Target, adenylate kinase from Tropheryma whipplei: MRAIMVGPPGSGKGTQCGLIQSRLGISVIATGDVFRERMKTDMALRDIVSSGGYVSDSTTNRIVEDCLDKEDVSSGFVLDGYPRTLQQLDFLEGFLKRRALTLDAVFSLEVATDLLIERLRARSKESGRTDDRDSVIARRLEIYTEMTLPIIDACEEKGLLHRIDASKGIEEVFQSIKDVFDRVTI

Starting minibinder, 94 residues: MRVALSVYQPDIGFIEFESENSEELTEEDLEELEEFKEFLKEEGKKKGKKVVIFFYVGDDDEFVEASYDGFPPEELQEKLKKIIKLLPEMRFDN

Predicted structure:
Amino acid sequence: MRAIMVGPPGSGKGTQCGLIQSRLGISVIATGDVFRERMKTDMALRDIVSSGGYVSDSTTNRIVEDCLDKEDVSSGFVLDGYPRTLQQLDFLEGFLKRRALTLDAVFSLEVATDLLIERLRARSKESGRTDDRDSVIARRLEIYTEMTLPIIDACEEKGLLHRIDASKGIEEVFQSIKDVFDRVTI
Amino acid sequence: MRVALSVYQPDIGFIEFESENSEELTEEDLEELEEFKEFLKEEGKKKGKKVVIFFYVGDDDEFVEASYDGFPPEELQEKLKKIIKLLPEMRFDN
Repeated sequence: MRAIMVGPPGSGKGTQCGLIQSRLGISVIATGDVFRERMKTDMALRDIVSSGGYVSDSTTNRIVEDCLDKEDVSSGFVLDGYPRTLQQLDFLEGFLKRRALTLDAVFSLEVATDLLIERLRARSKESGRTDDRDSVIARRLEIYTEMTLPIIDACEEKGLLHRIDASKGIEEVFQSIKDVFDRVTI
Repeated sequence: MRVALSVYQPDIGFIEFESENSEELTEEDLEELEEFKEFLKEEGKKKGKKVVIFFYVGDDDEFVEASYDGFPPEELQEKLKKIIKLLPEMRFDN
């Protein structure tokens, strides 16, 4: 299975990716981790990111491609946080096509906005994270929705999209994802 | 006091920058942060969708926002470089 995981902050995306890796043995590639690791040796990237500079599609695609080249992509993977643009999606599909592979599924973790806000408020109280403050939560969710919509629409048109009700308990959500895995991987 | 900056870019998502110890910020540092807050407030009168910046200075939940359809102006990029030196804690939040 070669898949993409999409979900807003507070959707449980990280938890589900962890369960996919631990229970199904599927490699999870989180772009935040990839960028952090790459910045240890790529001084130009580190300078751009650490100064708040803009990172291009071509730069992001190269970093993800390098990461995927180290993986056995025929054995499967789940991407978390990439693609984030239509250009990146096209690049990923081209990468797989050159290897006679396809993208098999896109999971969209869906939670009602009110529940997401409740979850993020609870997390903010416990962690003290600035990105979880009440004044920012609603705006960050709006940005996520607007920027993710083109990816969701494109994947739905390709017949790849699986909408997962992520308002349920952790095990129920995982079972919904696993059911898709079982259907897609014969 | 909390001092934090969030930068959204379509290619990598949210990047968070925070002060390590806000009590060690000098009065000159705080003036610089307040000047940046006022700069962003003026920039935030223009609306964009691709790059979004949130900035916090203080003890309340109030933030300022600026957004752009493309690369932020060079002046903003220069100001960000200075401000981020005061915010050494960095986190990717996708």

The site spans the target's helix bearing F35 and M39, its G52–S56 and R129–R133 loops, and the helical stretch from S135 to M147. Every structure and outcome here is predicted, not measured. Edits always name binder residues, and each design is compared with the parent sequence, the best so far.

## Design 1

What do I12->D, K50->W and V52->D do? Loop residue I12 rests on target F35 and V55; on strand 3, K50 grazes target M147 and V52 covers target I143.

Computed binding goes down sharply, and no reliable pose emerges. Burying carboxylates against hydrophobic side chains is probably costly, though the edits are not tested separately.

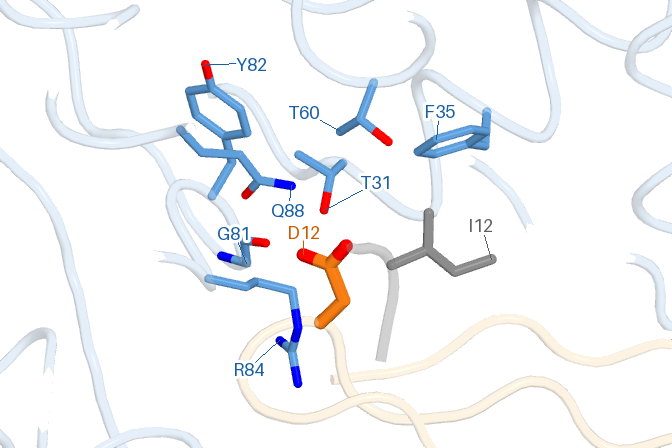
I12->D laid onto the parent pose near target F35 and R84, with the old side chain gray, the new orange and the target blue. These views use one predicted model apiece and draw its polar contacts as dashes; the text goes by what most predictions agree on, which may be fewer bonds.

## Design 2

How do the loop edits D60->Q and F63->L fare? D60's backbone hydrogen-bonds to target R133, and F63 lies against target S135 and V136.

Computed binding holds level, so neither is kept. Q60 has no stable partner and L63 only brushes the same pair, suggesting these contacts are dispensable.

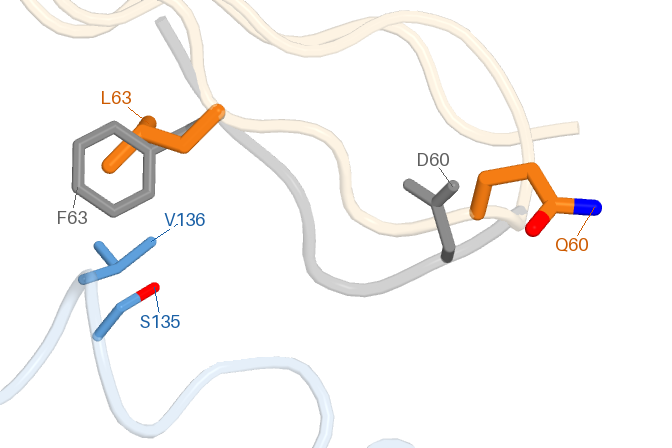
F63->L and D60->Q, with target S135 and V136.

## Design 3

What about R2->E and Q9->M, both in loops? R2 hydrogen-bonds to target G128 and T130, near positive R133. Q9 bonds to the target backbone at G53 and V55 and leans on Y54.

Computed binding barely moves, and the parent sequence stays. E2 forms a salt bridge with target R133, while M9 meets target V49 and G52. These gains may offset the lost hydrogen bonds.

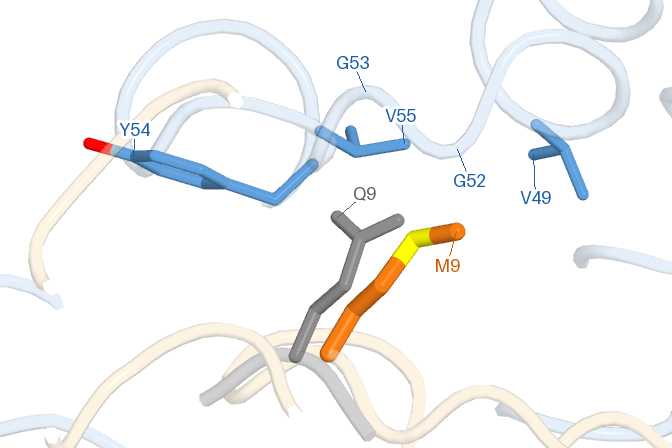
Q9->M, with target V49 and G52–V55.

## Design 4

What if R2->E comes with G13->P? R2 bonds to target G128 and T130, while loop residue G13 hardly reaches target R84.

Computed binding goes up, and both edits are carried forward. E2 again pairs with target R133, and P13 settles against target T31 and F35. Proline plausibly adds nonpolar contact and stiffens the loop, though it is not tested alone.

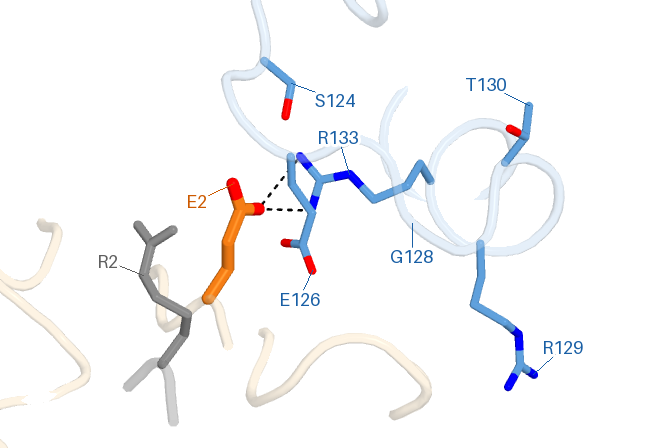
R2->E, with target E126, G128, T130 and R133.

## Design 5

What follows from L80->V and N94->Q? L80, on helix 2, touches target S51; terminal N94 hydrogen-bonds to target K13, G32 and D80.

The pair sends computed binding down. V80 still reaches target S51, but Q94 loses those hydrogen bonds, perhaps because the longer amide no longer fits.

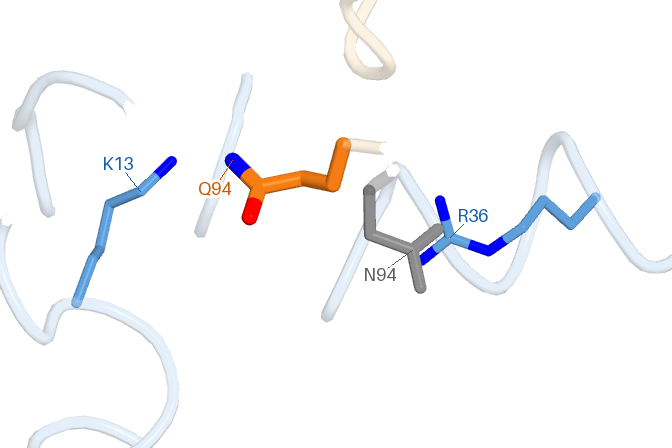
N94->Q, with the old binder laid onto the new pose near target K13 and R36.

## Design 6

Do Q9->Y and Q77->T matter? Q9 bonds to the backbone of target G53 and V55, and Q77, on helix 2, skims target S51.

Computed binding is essentially unchanged, and neither is adopted. T77 makes no lasting contact. Y9 bonds to the backbone of target G52 and lies along G52–Y54, apparently a fair substitute.

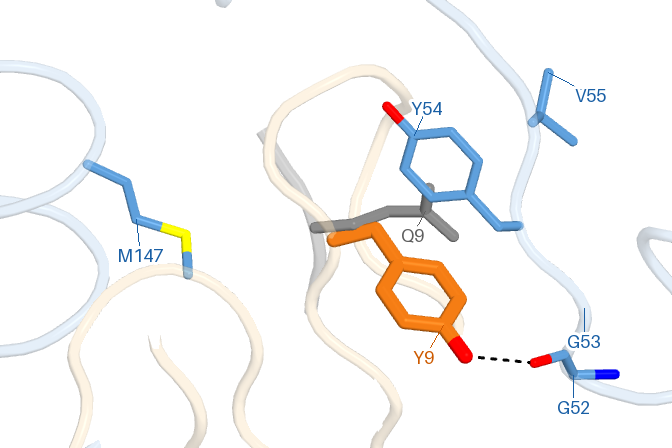
Q9->Y, with target G52–V55 and M147.

## Design 7

Where do F14->L and Q77->M lead? F14, on strand 2, sits against target R84, Y144 and M147; Q77 grazes target S51.

Computed binding goes far down. The pose shifts, L14 loses steady contact, and M77 remains peripheral. The aromatic ring probably seats the binder in a way the smaller leucine cannot.

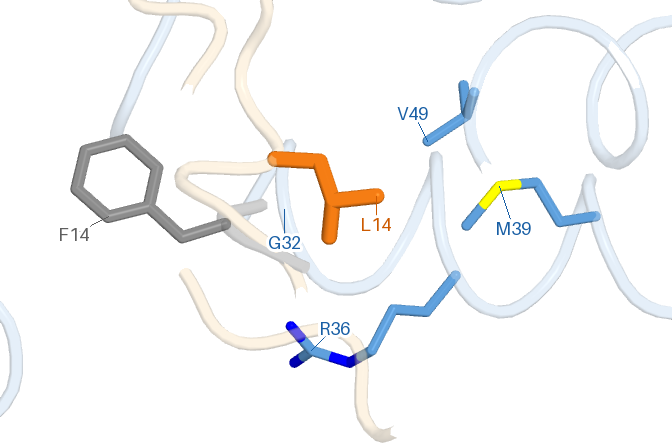
F14->L, with the old binder laid onto the new pose near target G32, R36, M39 and V49.

## Design 8

What comes of D59->E, L80->S and N94->D? Loop residue D59 brushes target R129 and D132, L80 meets target S51, and N94 bonds to target K13, G32 and D80.

Here computed binding goes down. E59 and D94 have no stable contacts, and S80 only skims target S50 and S51. Target D80 may repel an acid where it accepts an amide.

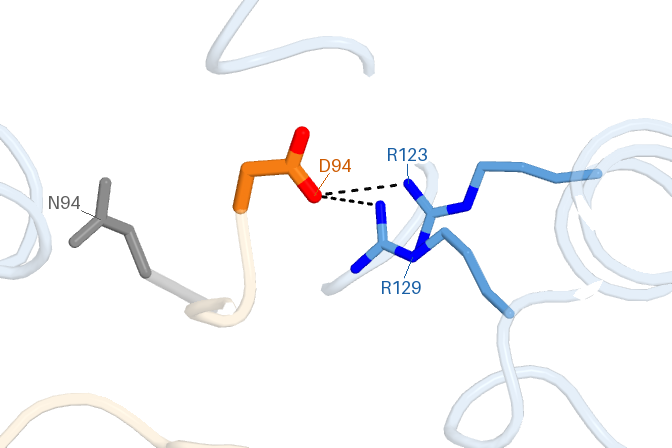
N94->D, with the old binder laid onto the new pose near target R123 and R129.

## Design 9

How about D11->S and F54->L? Loop residue D11 hydrogen-bonds to target Y54, T60 and Q88, close to negative D57. F54, on strand 3, covers target V136 and R139.

Computed binding goes up, and both edits join the parent sequence. S11 keeps its backbone bonds to target T60 and Q88 and adds one to V55; L54 rests on target R139 and I143. Relief of charge repulsion is a plausible reason, but either edit could contribute.

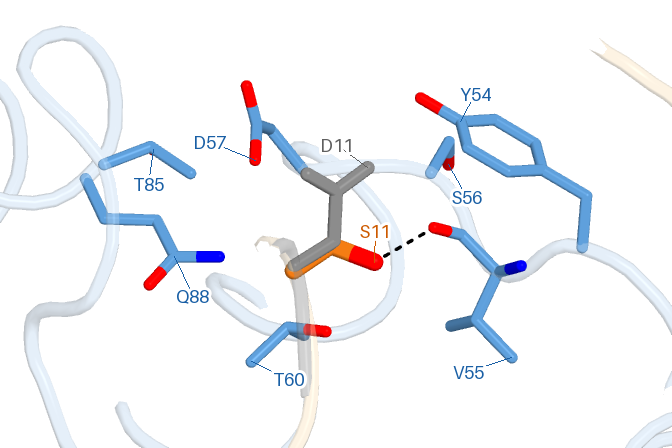
D11->S, with target V55, D57, T60 and Q88.

## Design 10

What happens with Q9->K and F71->E? Both loop residues lean on target Y54, and Q9 also bonds to the neighbouring target backbone.

Computed binding goes down steeply, leaving no trustworthy pose. Lysine may suit this uncharged loop less well than glutamine, methionine or tyrosine, although the pair cannot settle which edit matters.

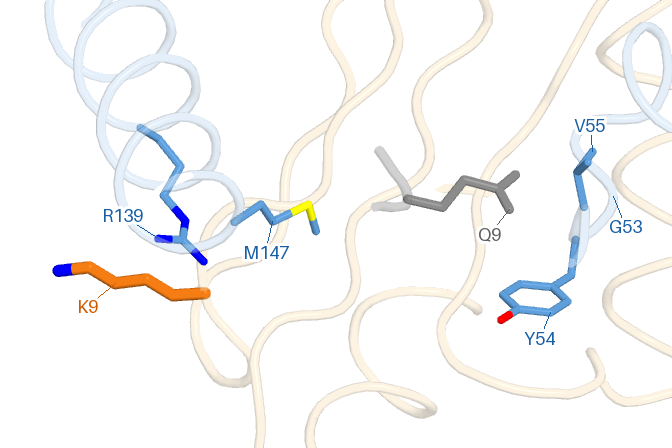
Q9->K laid onto the parent pose near target G53, Y54 and V55.

## Design 11

And P13->E with F63->D? P13 touches target T31 and F35, while F63 spans target S135, V136 and R139.

The design finds no dependable pose, and computed binding goes far down. Both edits put charge beside nonpolar surface, a likely penalty even with target R139 nearby.

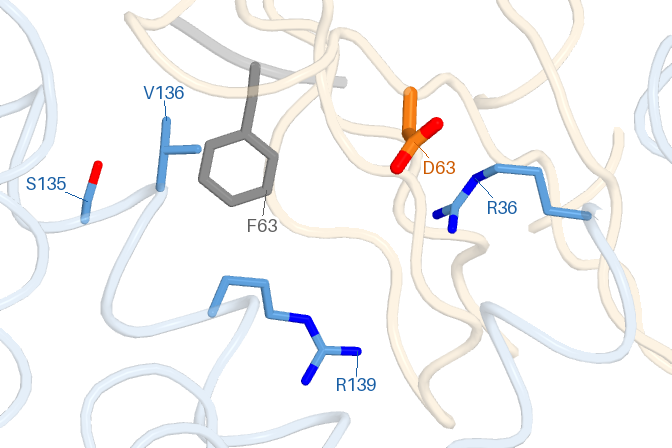
F63->D laid onto the parent pose near target S135, V136 and R139.

## Design 12

What is the effect of P13->N and L54->E? P13 sits on target T31 and F35, and L54 on target R139 and I143.

Computed binding goes down heavily, with no convincing pose. Polar side chains probably shed water at these patches without gaining enough in return.

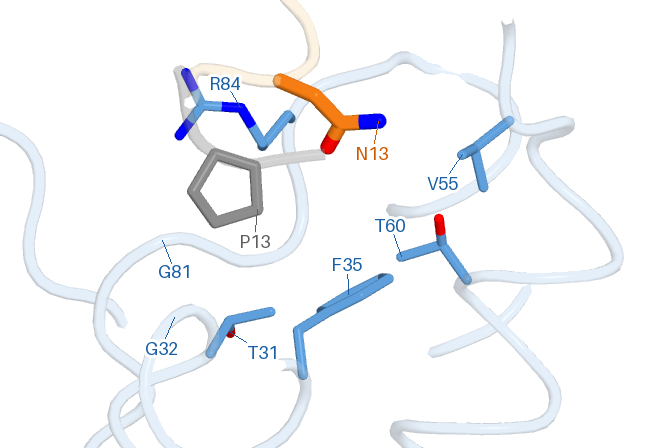
P13->N laid onto the parent pose near target T31, G32 and F35.

## Design 13

How do E2->R, L54->M and F71->E combine? E2 pairs with target R133, L54 touches target R139 and I143, and F71 meets target Y54.

Together they take computed binding up, and all are kept. R2 contacts target T130 and forms a salt bridge with D132, M54 covers target V136 and R139, and E71 stays against target Y54. The new charge pairing or methionine's flexibility may help. That E71 is tolerated here points toward K9 as the problem in design 10.

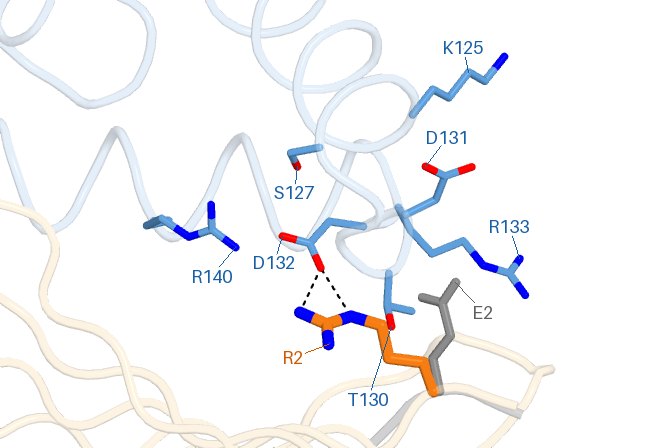
E2->R, with target T130, D132 and R133.

## Design 14

What do S11->N, P13->G and F17->Y bring? S11 bonds to target V55, T60 and Q88, and P13 rests on target T31 and F35. F17, on strand 2, grazes target V49 and S50.

Computed binding goes down. N11 still bonds to target V55 and Q88, and Y17 to the backbone of target V49, but G13 only brushes target R84. Losing proline's packing and rigidity seems the likeliest cause.

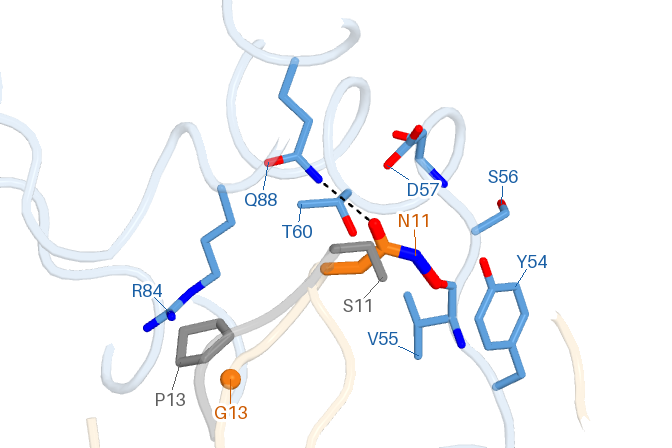
S11->N and P13->G, with target V55, S56, R84 and Q88.

## Design 15

What results from R2->Q and F63->E? R2 contacts target T130 and D132, and F63 lies across target S135, V136 and R139.

Computed binding goes down a long way, and the pose is unresolved. As in design 11, an acid beside target V136 is suspect, though the lost salt bridge may also count.

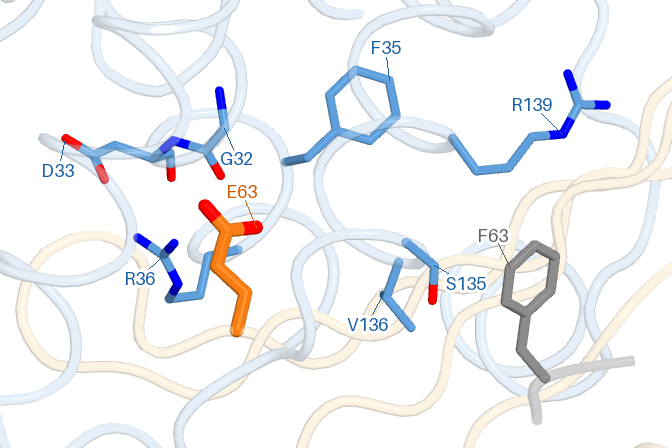
F63->E laid onto the parent pose near target S135, V136 and R139.

## Design 16

What if S11->N accompanies Y56->N and F63->G? S11 bonds to target V55, T60 and Q88; Y56, on strand 3, bonds to target R133; F63 covers target S135, V136 and R139.

Computed binding stays about level, so the parent sequence stands. N11 adds hydrogen bonds to target Y54 and D57, while N56 barely reaches the target and G63 loses contact. Gains may balance losses, or removing this ring may simply cost less than introducing an acid.

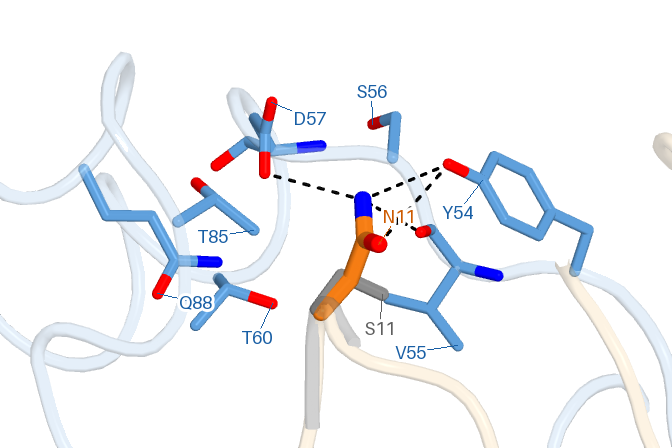
S11->N, with target Y54, V55, D57, T60 and Q88.

## Design 17

How do I12->Q, Q77->V and F92->T play out? I12 lies on target F35 and V55, Q77 skims target S51 and G53, and F92, on strand 5, nestles against target G32, F35, R36 and M39.

Computed binding goes down sharply. Q12 hydrogen-bonds to target G53 and V55, T92 bonds to target G32 and R36, and V77 remains marginal. The new bonds apparently cannot replace hydrophobic cover over target F35.

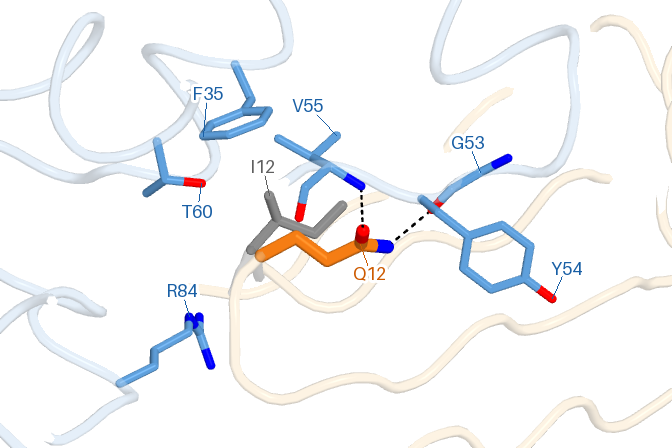
I12->Q, with target F35, G53, V55 and R84.

## What does this target want?

Design 13 is the best overall, with computed binding far above the start. Its net edits are D11->S, G13->P, F54->M and F71->E.

Its sequence: MRVALSVYQPSIPFIEFESENSEELTEEDLEELEEFKEFLKEEGKKKGKKVVIMFYVGDDDEFVEASYDGEPPEELQEKLKKIIKLLPEMRFDN

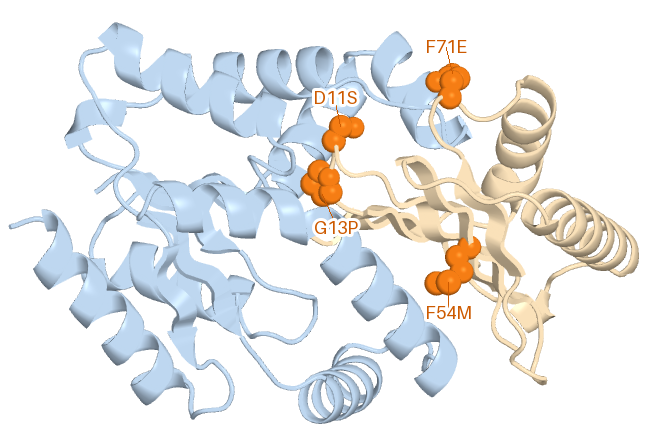
The whole final complex, with the target pale blue, the binder pale orange and side chains that differ from the start as orange spheres.

Because the edits come in groups, individual roles are inferred. The predictions favor nonpolar binder residues I12, P13 and F92 around target F35, an aromatic F14 against target Y144 and M147, and hydrophobic side chains at binder positions 52 and 54 along the target's V136–I143 helix.

Around that core, they favor neutral hydrogen-bonding groups on the binder: serine or perhaps asparagine at 11, asparagine at 94, and glutamine at 9, where tyrosine and nonpolar methionine also appear acceptable. Binder position 2 can pair with the target's mixed-charge loop through either charge, and position 71 tolerates glutamate.

The predictions disfavor acids at binder positions 12, 13, 52, 54, 63 and 94, lysine at 9, smaller side chains at 14 and possibly 80, and trading the packing around target F35 for extra hydrogen bonds.